Client: My target is an oxalate/formate antiporter protein from Tetrahymena thermophila, possibly just one domain: MKKIGNEGASGLNSALANCINLSNLTLNLCFNQIGEVGASGLGSALANCINLSNLTLDLDRNQIGAIGASGLGSALANCINLSNLTLSLSQKQFICFGL

The starting design is a 69-residue minibinder: MKKKVSIIIFFEGEDKDEEDYFMEIILSGLDEEEIEKFLKKFLKKLEKYYEKRTVYFDKKKLKVYLKKA

Predicted structure:
């Protein structure tokens, strides 16, 4: 089964970037092979959502890495009205590739 | 009127009654027009990305199916 990856995530990110009135978002994207580009793009898209106050983002079992986590975090810092953030970024899938 | 919308996206399994969970999107603060605009853009991108599947949106159940072509 083909996972969304960075390319598929860019489609989600571009759609979210237009949702400027969005106040609450929950994304469950576990096991989708999203890399650093997809994760950073998600953060940048959500920075356009200037009214966003609550974000739950589950990116467990993806491939975002330390660079992707930093890029996502830096972009989310621009979400100035964000009062609640739940972020899950377990990277066990990357480590388990050598099983 | 602003709404809370939960959208679950599935791959269609071998049996029509079997659904493989893919992702969940829960949105609040958007009106119906804004939600429709988001879905049209996102589902068009999904259909382009998943060339071997057809995207079907069930508006009544708020479920999206990636059906085998």
């Amino acid at each position: 089964m083909k996972k969304i990856g960075n390319e598929g995530a860019s489609g989600l990110n571009s759609a979210l970037a237009n949702c400027i009135n969005l106040s609450n978002l929950t994304l469950n994207l576990c096991f989708n092979q999203i890399g650093e580009v997809g994760a950073s793009g998600l953060g940048s898209a959500l920075a356009n959502c200037i009214n966003l106050s609550n974000l739950t983002l589950d990116l467990d079992r993806n491939q975002i890495g330390a660079i992707g986590a930093s890029g996502l975090g830096s972009a989310l810092a621009n979400c100035i009205n964000l009062s609640n953030l739940t972020l899950s970024l377990s990277q066990k899938q990357f480590i388990c590739f050598g099983l | 009127m602003k709404k809370k919308v939960s959208i679950i996206i599935f791959f269609e399994g071998e049996d029509k009654d079997e659904e493989d969970y893919f992702m969940e999107i829960i949105l609040s603060g958007l009106d119906e027009e804004e939600i429709e605009k988001f879905l049209k853009k996102f589902l068009k991108k999904l259909e382009k990305y998943y060339e071997k599947r057809t995207v079907y949106f069930d508006k009544k159940k708020l479920k999206v199916y990636l059906k085998k072509a």

How does it sit?

Consultant: Every structure and outcome here is a computed prediction, with no binding measurements behind it. The binder's second strand pairs backbone to backbone with target Ser23, Asn24, Thr26 and Asn28. Its first helix lies along the target's helix and reaches the target's N-terminal loop.

Client: R53Y changes a third-strand arginine with no stable target contact. Would this mutant improve on the starting design?

Consultant: No, it is a predicted setback. Tyr53 makes no lasting contact either. Elsewhere, binder Phe11 leaves target Met1 and other contacts shift, but the cause is unclear.

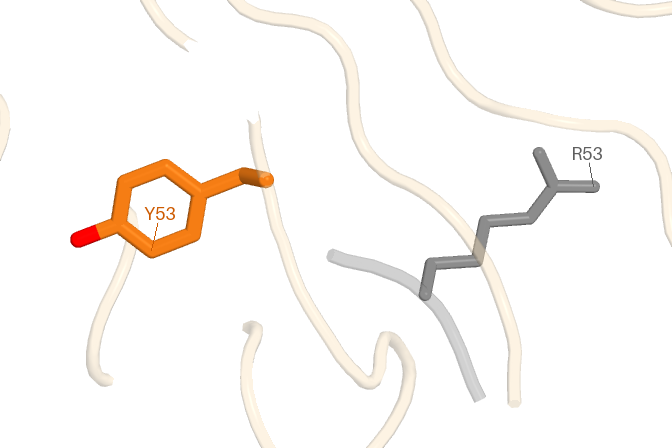
R53Y, with the old side chain gray and the new one orange; target residues, blue in other close-ups, are too distant to appear. Here and below, any dashes link polar atoms that lie close in one sampled model; the text counts only contacts that most of the models share.

Client: F22L changes a second-strand residue touching target Ile4 and Asn32. Is predicted binding weaker or stronger?

Consultant: Stronger, making this the best design so far. Leu22 keeps the Ile4 contact and its backbone hydrogen bond to Asn32, while binder Glu24 replaces Tyr21 in bonding to target Asn28. A smaller hydrophobic side chain may let the strand settle better.

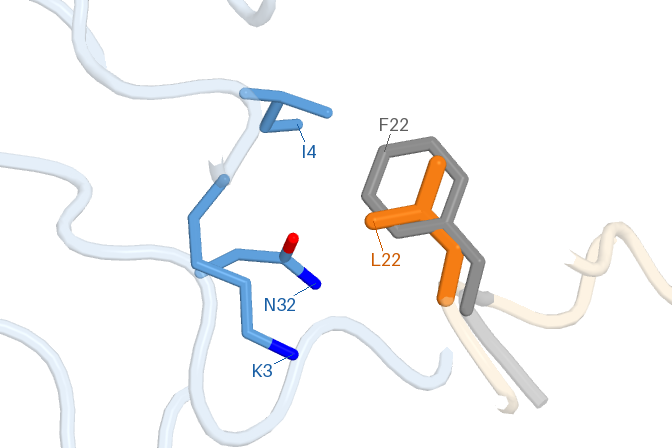
F22L beside target Lys3, Ile4 and Asn32.

Client: Take I26T, K45D and Y49D. Strand residue Ile26 touches target Thr26; in the helix, Lys45 meets target Gly11, and Tyr49 meets target Lys2, Lys3, Ile4, Glu7 and Gly8. Harmful or helpful?

Consultant: Harmful, the prediction suggests. Asp49 loses the tyrosine's packing and hydrogen bonds and sits near target Glu7, where like charges probably repel. Asp45 still touches Gly11, and binder Thr26 keeps only the backbone pairing. Any of the three could contribute.

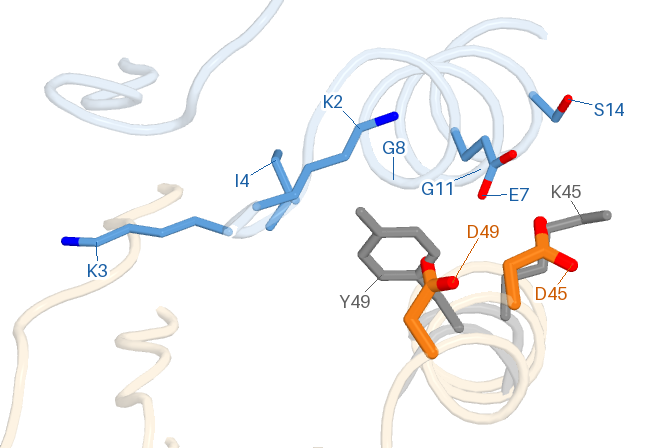
Y49D and K45D near target Lys2, Ile4, Glu7 and Gly11.

Client: In the binder's helix, Glu34 hydrogen-bonds to target Asn21, and Lys41 rests on target Ser14 and Ala15. How should E34T with K41I rank against the best design so far?

Consultant: Far below it in predicted binding. Thr34 touches target Cys19 and Ile41 adds target Asn18, but the Asn21 bond disappears. The new packing may be a poor substitute for that polar link.

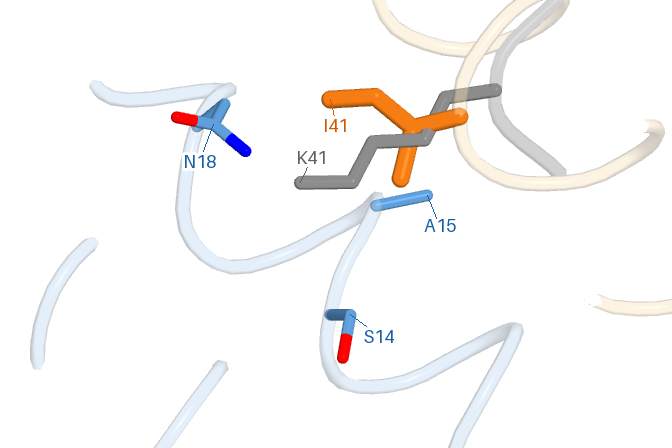
K41I beside target Ser14, Ala15 and Asn18.

Client: Binder Ser28 pairs with target Ser23 and Asn24, while fourth-strand Leu66 has no regular target contact. What is the expected outcome of S28E with L66F?

Consultant: Probably diminished binding. Glu28 preserves the pairing and Phe66 stays off the interface, yet binder Leu27 loses target Leu25 and binder Tyr49 loses target Lys2. The bulkier phenylalanine might disturb the fold, though neither mutation is isolated.

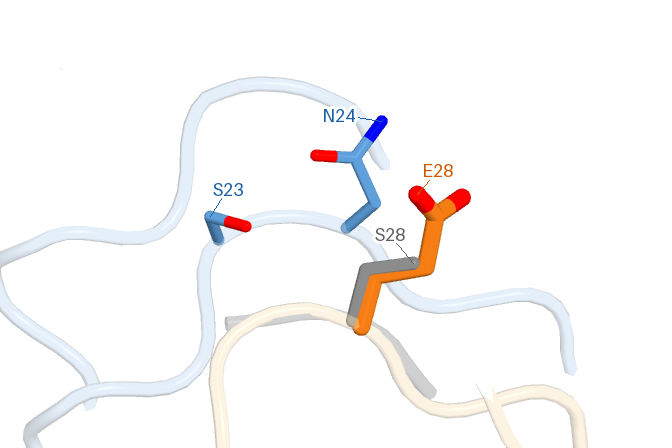
S28E beside target Ser23 and Asn24.

Client: M23G removes a strand side chain lying against target Leu29. Does the mutant lose or gain predicted affinity?

Consultant: Neither, so Met23 stays. Gly23 only grazes target Asn28 and Leu29, which suggests the methionine's packing adds little.

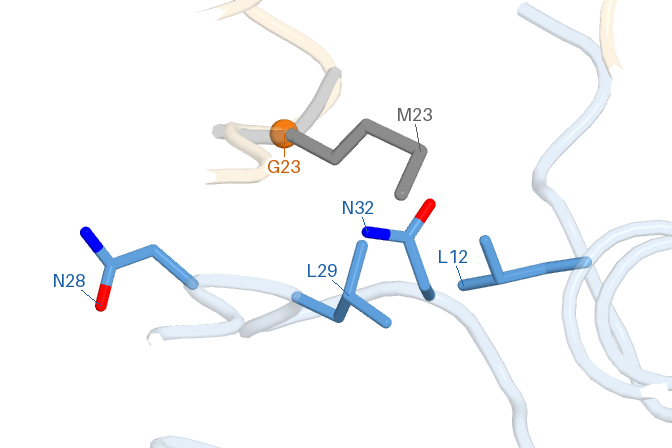
M23G with target Leu12, Asn28, Leu29 and Asn32.

Client: I26T with K41N changes the side chains on target Thr26 and on target Ser14 and Ala15. Would switching to this mutant be an improvement?

Consultant: No, it is a lateral change in the prediction, and is not kept. Binder Thr26 retains the backbone pairing, and Asn41 just brushes target Ala15 and Asn18. Neither original side chain seems essential.

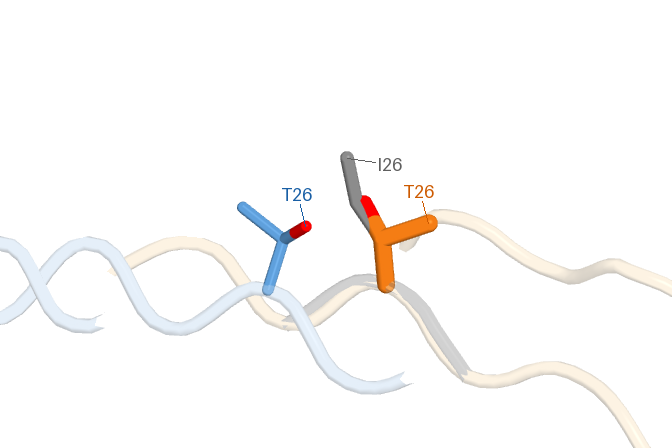
I26T opposite target Thr26.

Client: In the binder's helix, Phe42 covers target Gly11 and Leu12, and Tyr49 grips the target's N-terminal stretch. Weaker or stronger with F42Y and Y49S?

Consultant: Much weaker, as modelled. Tyr42 keeps both contacts, but Ser49 holds nothing steadily. Serine is probably too short to replace the ring, although the new hydroxyl at 42 may also cost something.

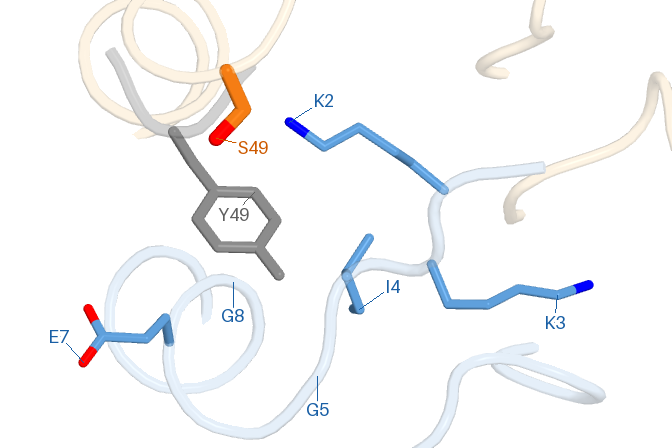
Y49S with target Lys2, Lys3, Ile4, Glu7 and Gly8.

Client: Is K41I alone, replacing the lysine on target Ser14 and Ala15, harmful or helpful?

Consultant: Harmful, by the prediction. Ile41 keeps those contacts and adds target Asn18, but binder Glu24 loses target Asn28. A branched hydrophobic residue may suit this partly polar helix site poorly. The larger drop alongside E34T suggests that Glu34 matters too.

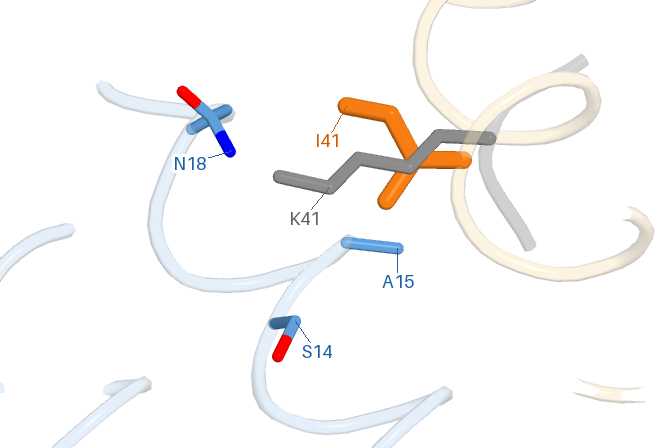
K41I against target Ser14, Ala15 and Asn18.

Client: Binder Leu22 touches target Ile4; Leu30, in the same strand, meets target Cys19, Asn21 and Leu22; binder Lys41 lies on the target's helix. Where does a mutant with L22M, L30A and K41Y rank?

Consultant: Below the best design so far in modelled binding. Met22 and Tyr41 keep their predecessors' contacts, while Ala30 reaches only target Leu22. Lost packing there is a plausible cause, despite new hydrogen bonds from binder Glu34 to the target backbone.

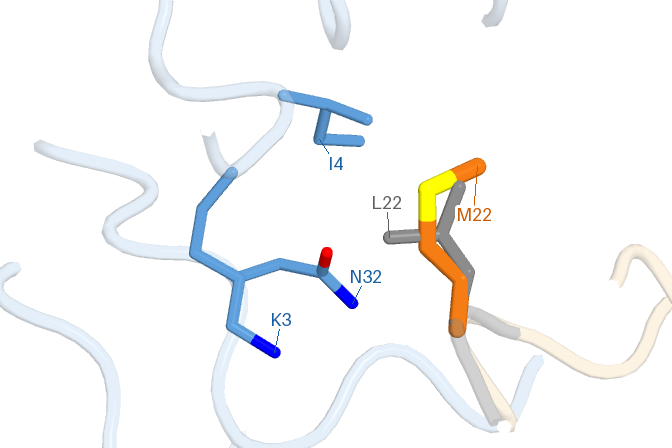
L22M beside target Lys3, Ile4 and Asn32.

Client: Binder Ile26 and Ser28 pair with the target's strand, and loop residue Tyr50 touches target Lys2 and Ile4, hydrogen-bonding to their backbone. What do you expect from I26T, S28E and Y50F?

Consultant: Probably improved binding, so all three carry forward. The strand pairing holds, Phe50 gives up those hydrogen bonds and lies against target Lys2 and Lys3, and binder Ile25 gains target Leu25. Without its hydroxyl the ring may settle more comfortably, but the credit belongs to the set.

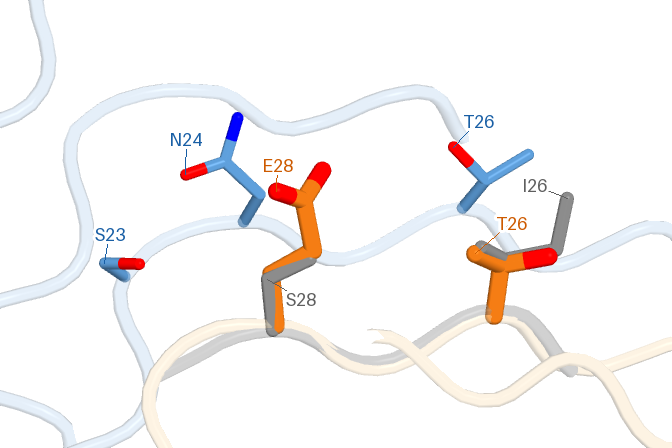
S28E and I26T along target Ser23, Asn24 and Thr26.

Client: E28S, L30I and Y49Q alter the residues on target Ser23 and Asn24, on the target's Cys19 loop, and on its N-terminal stretch, respectively. Is affinity predicted to be lost or gained?

Consultant: It is predicted to be lost. Ser28 stays paired, but Ile30 misses target Cys19. Gln49 bonds to the backbone of target Ile4 and Gly8 while losing Lys2. Both patches seem less well filled.

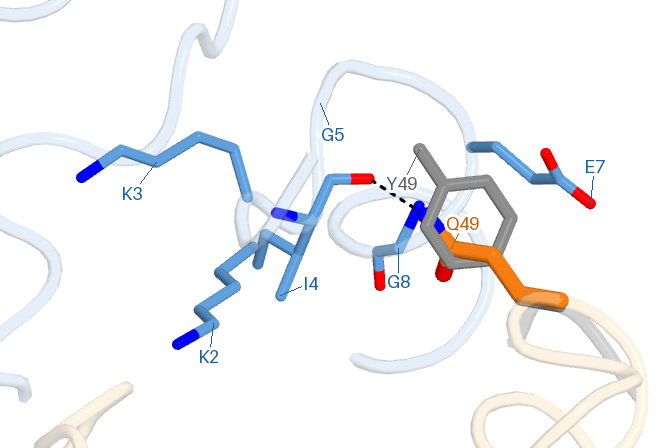
Y49Q with target Lys2, Ile4, Glu7 and Gly8.

Client: L30A alone shortens the leucine on target Cys19, Asn21 and Leu22. Would it improve on the best design so far?

Consultant: No, a setback is predicted. Ala30 scarcely reaches target Asn21 and Leu22. Binder Glu34 again gains bonds to the target backbone, apparently too little to replace leucine's hydrophobic bulk.

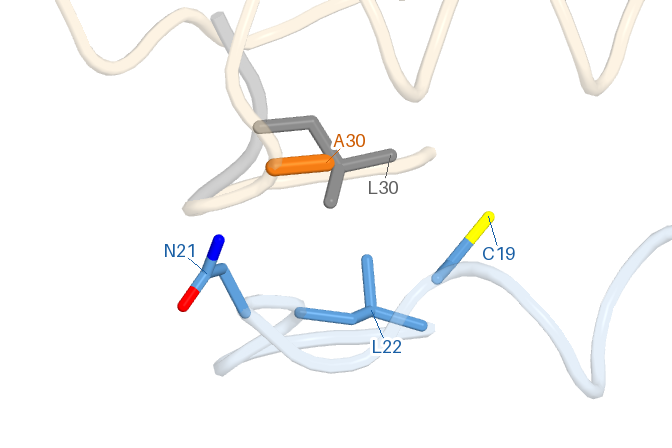
L30A beside target Cys19, Asn21 and Leu22.

Client: L30Q changes that same leucine, and F38D replaces a helix residue spanning target Leu12, Ala15, Leu16 and Cys19. Together, weaker or stronger?

Consultant: Far weaker in the prediction, and the binder sits differently. Gln30 has no stable contact, and Asp38 hydrogen-bonds to target Asn21 instead. Burying polar and charged groups on this hydrophobic patch is probably too costly.

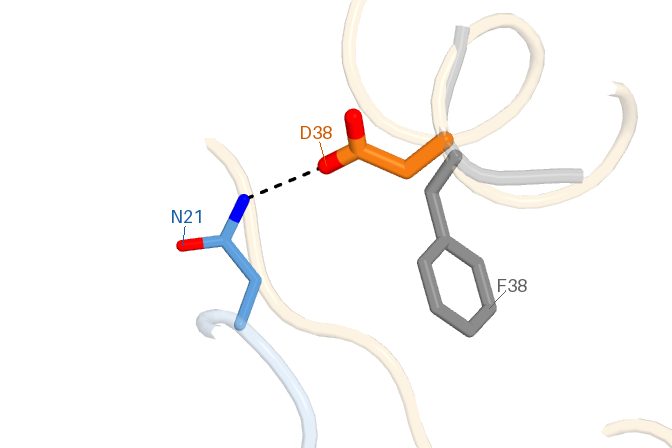
F38D near target Asn21, with the old binder overlaid on the new pose.

Client: Binder Leu22 touches target Ile4, Lys41 meets target Ser14 and Ala15, and Phe42 covers target Leu12. Are L22W, K41Q and F42V together harmful or helpful?

Consultant: Very harmful, as computed. Trp22 keeps just its backbone bond to target Asn32, Gln41 touches only Ala15, and Val42 hardly reaches Leu12. Tryptophan may be too large and valine too small, but their shares cannot be separated.

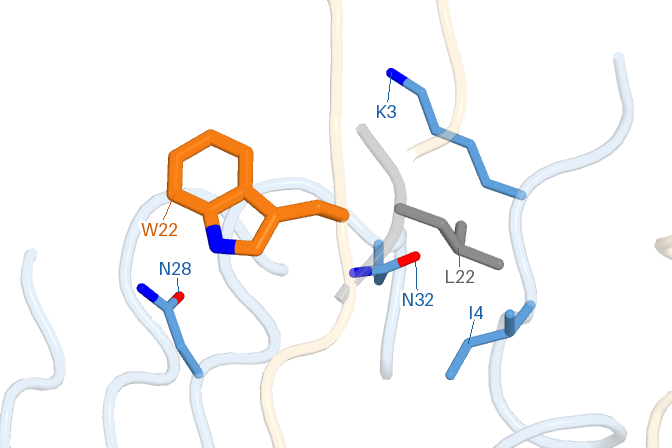
L22W with target Lys3, Ile4, Asn28 and Asn32.

Client: Binder Glu28 pairs with target Ser23 and Asn24, neighbouring Gly29 skims target Asn21 and Ser23, and Phe42 sits on target Leu12. How does a mutant with E28D, G29H and F42M rank?

Consultant: Below the best design so far in predicted binding. Asp28 loses a hydrogen bond to Ser23, His29 leans on that serine, and Met42 still meets Leu12. These modest contact changes do not clearly explain the drop.

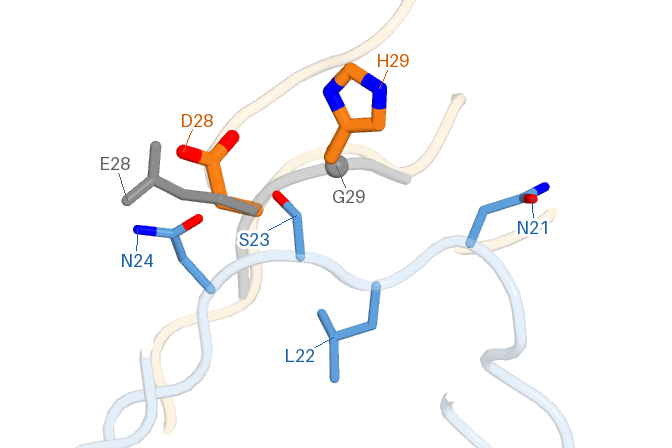
E28D and G29H beside target Asn21, Leu22, Ser23 and Asn24.

Client: Neither Glu19 in the binder's second strand nor Lys52 in a binder loop steadily touches the target. What is the expected outcome of E19Q with K52D?

Consultant: Probably improved binding, and both are kept. Neither new residue makes a lasting contact, so the interface offers no explanation. Altered surface charge could play a part.

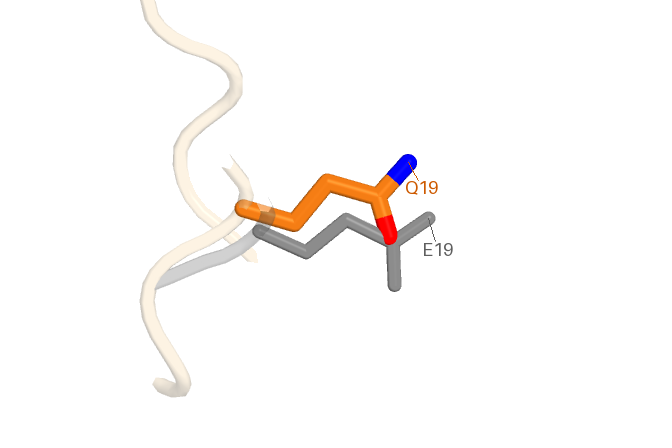
E19Q, with no target residue near enough to draw.

Client: Binder Phe38 spans target Leu12, Ala15, Leu16 and Cys19, and Phe42 shares Leu12. With F38L and F42Y, is affinity lost or gained?

Consultant: Lost, according to the prediction. Leu38 reaches only Ala15 and Cys19, while Tyr42 touches target Gly11 and Leu12. Reduced hydrophobic coverage at 38 is a likely reason, though Tyr42 may contribute.

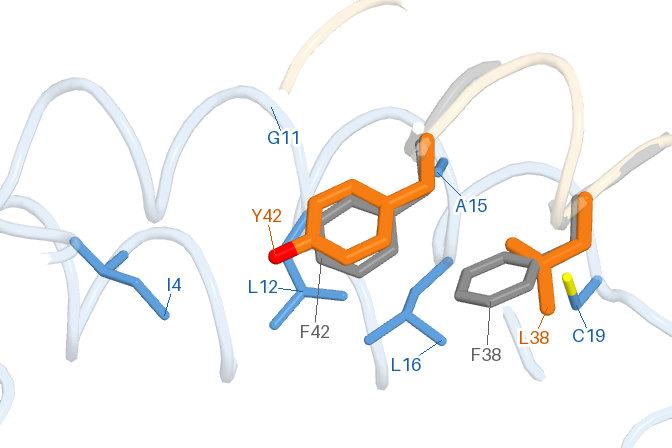
F38L and F42Y against target Gly11, Leu12, Ala15, Leu16 and Cys19.

Client: Which design is best overall?

Consultant: The one carrying E19Q, F22L, I26T, S28E, Y50F and K52D. Its predicted binding is far better than the starting design's, and its interface is confidently modelled: MKKKVSIIIFFEGEDKDEQDYLMEITLEGLDEEEIEKFLKKFLKKLEKYFEDRTVYFDKKKLKVYLKKA

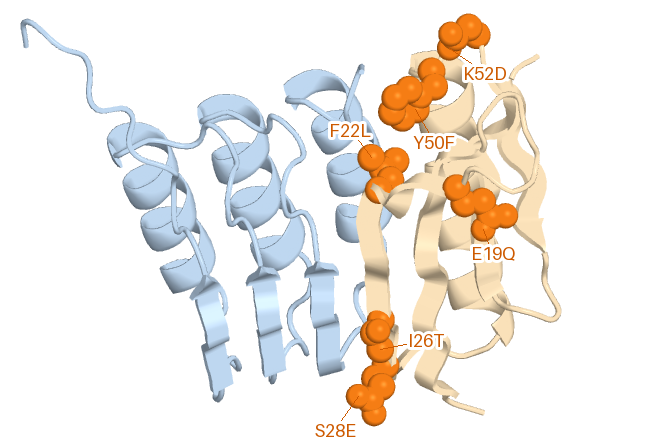
The final complex, with the target pale blue, the binder pale orange and the mutated side chains as orange spheres.

Client: What does this target want from a binder?

Consultant: The predictions favor a strand that pairs through the backbone at binder positions 24, 26 and 28, beside large hydrophobic side chains: Leu30 against the target's Cys19 loop, and Phe38 and Phe42 over its helix. They also favor Tyr49, which both packs and hydrogen-bonds at the target's N-terminal stretch, and Glu34 bonding to target Asn21. Leucine beats phenylalanine at binder position 22. Phe50 fits as well, though its support, like that for positions 38, 42 and 49, comes only from combined mutations.

They disfavor shrinking Leu30, placing isoleucine at 41, and combinations that put small or polar residues in place of the helix's aromatic rings, particularly aspartate on the target's hydrophobic patch. Side chains at binder positions 23 and 26 look more forgiving, while positions away from the interface can move predicted binding either way.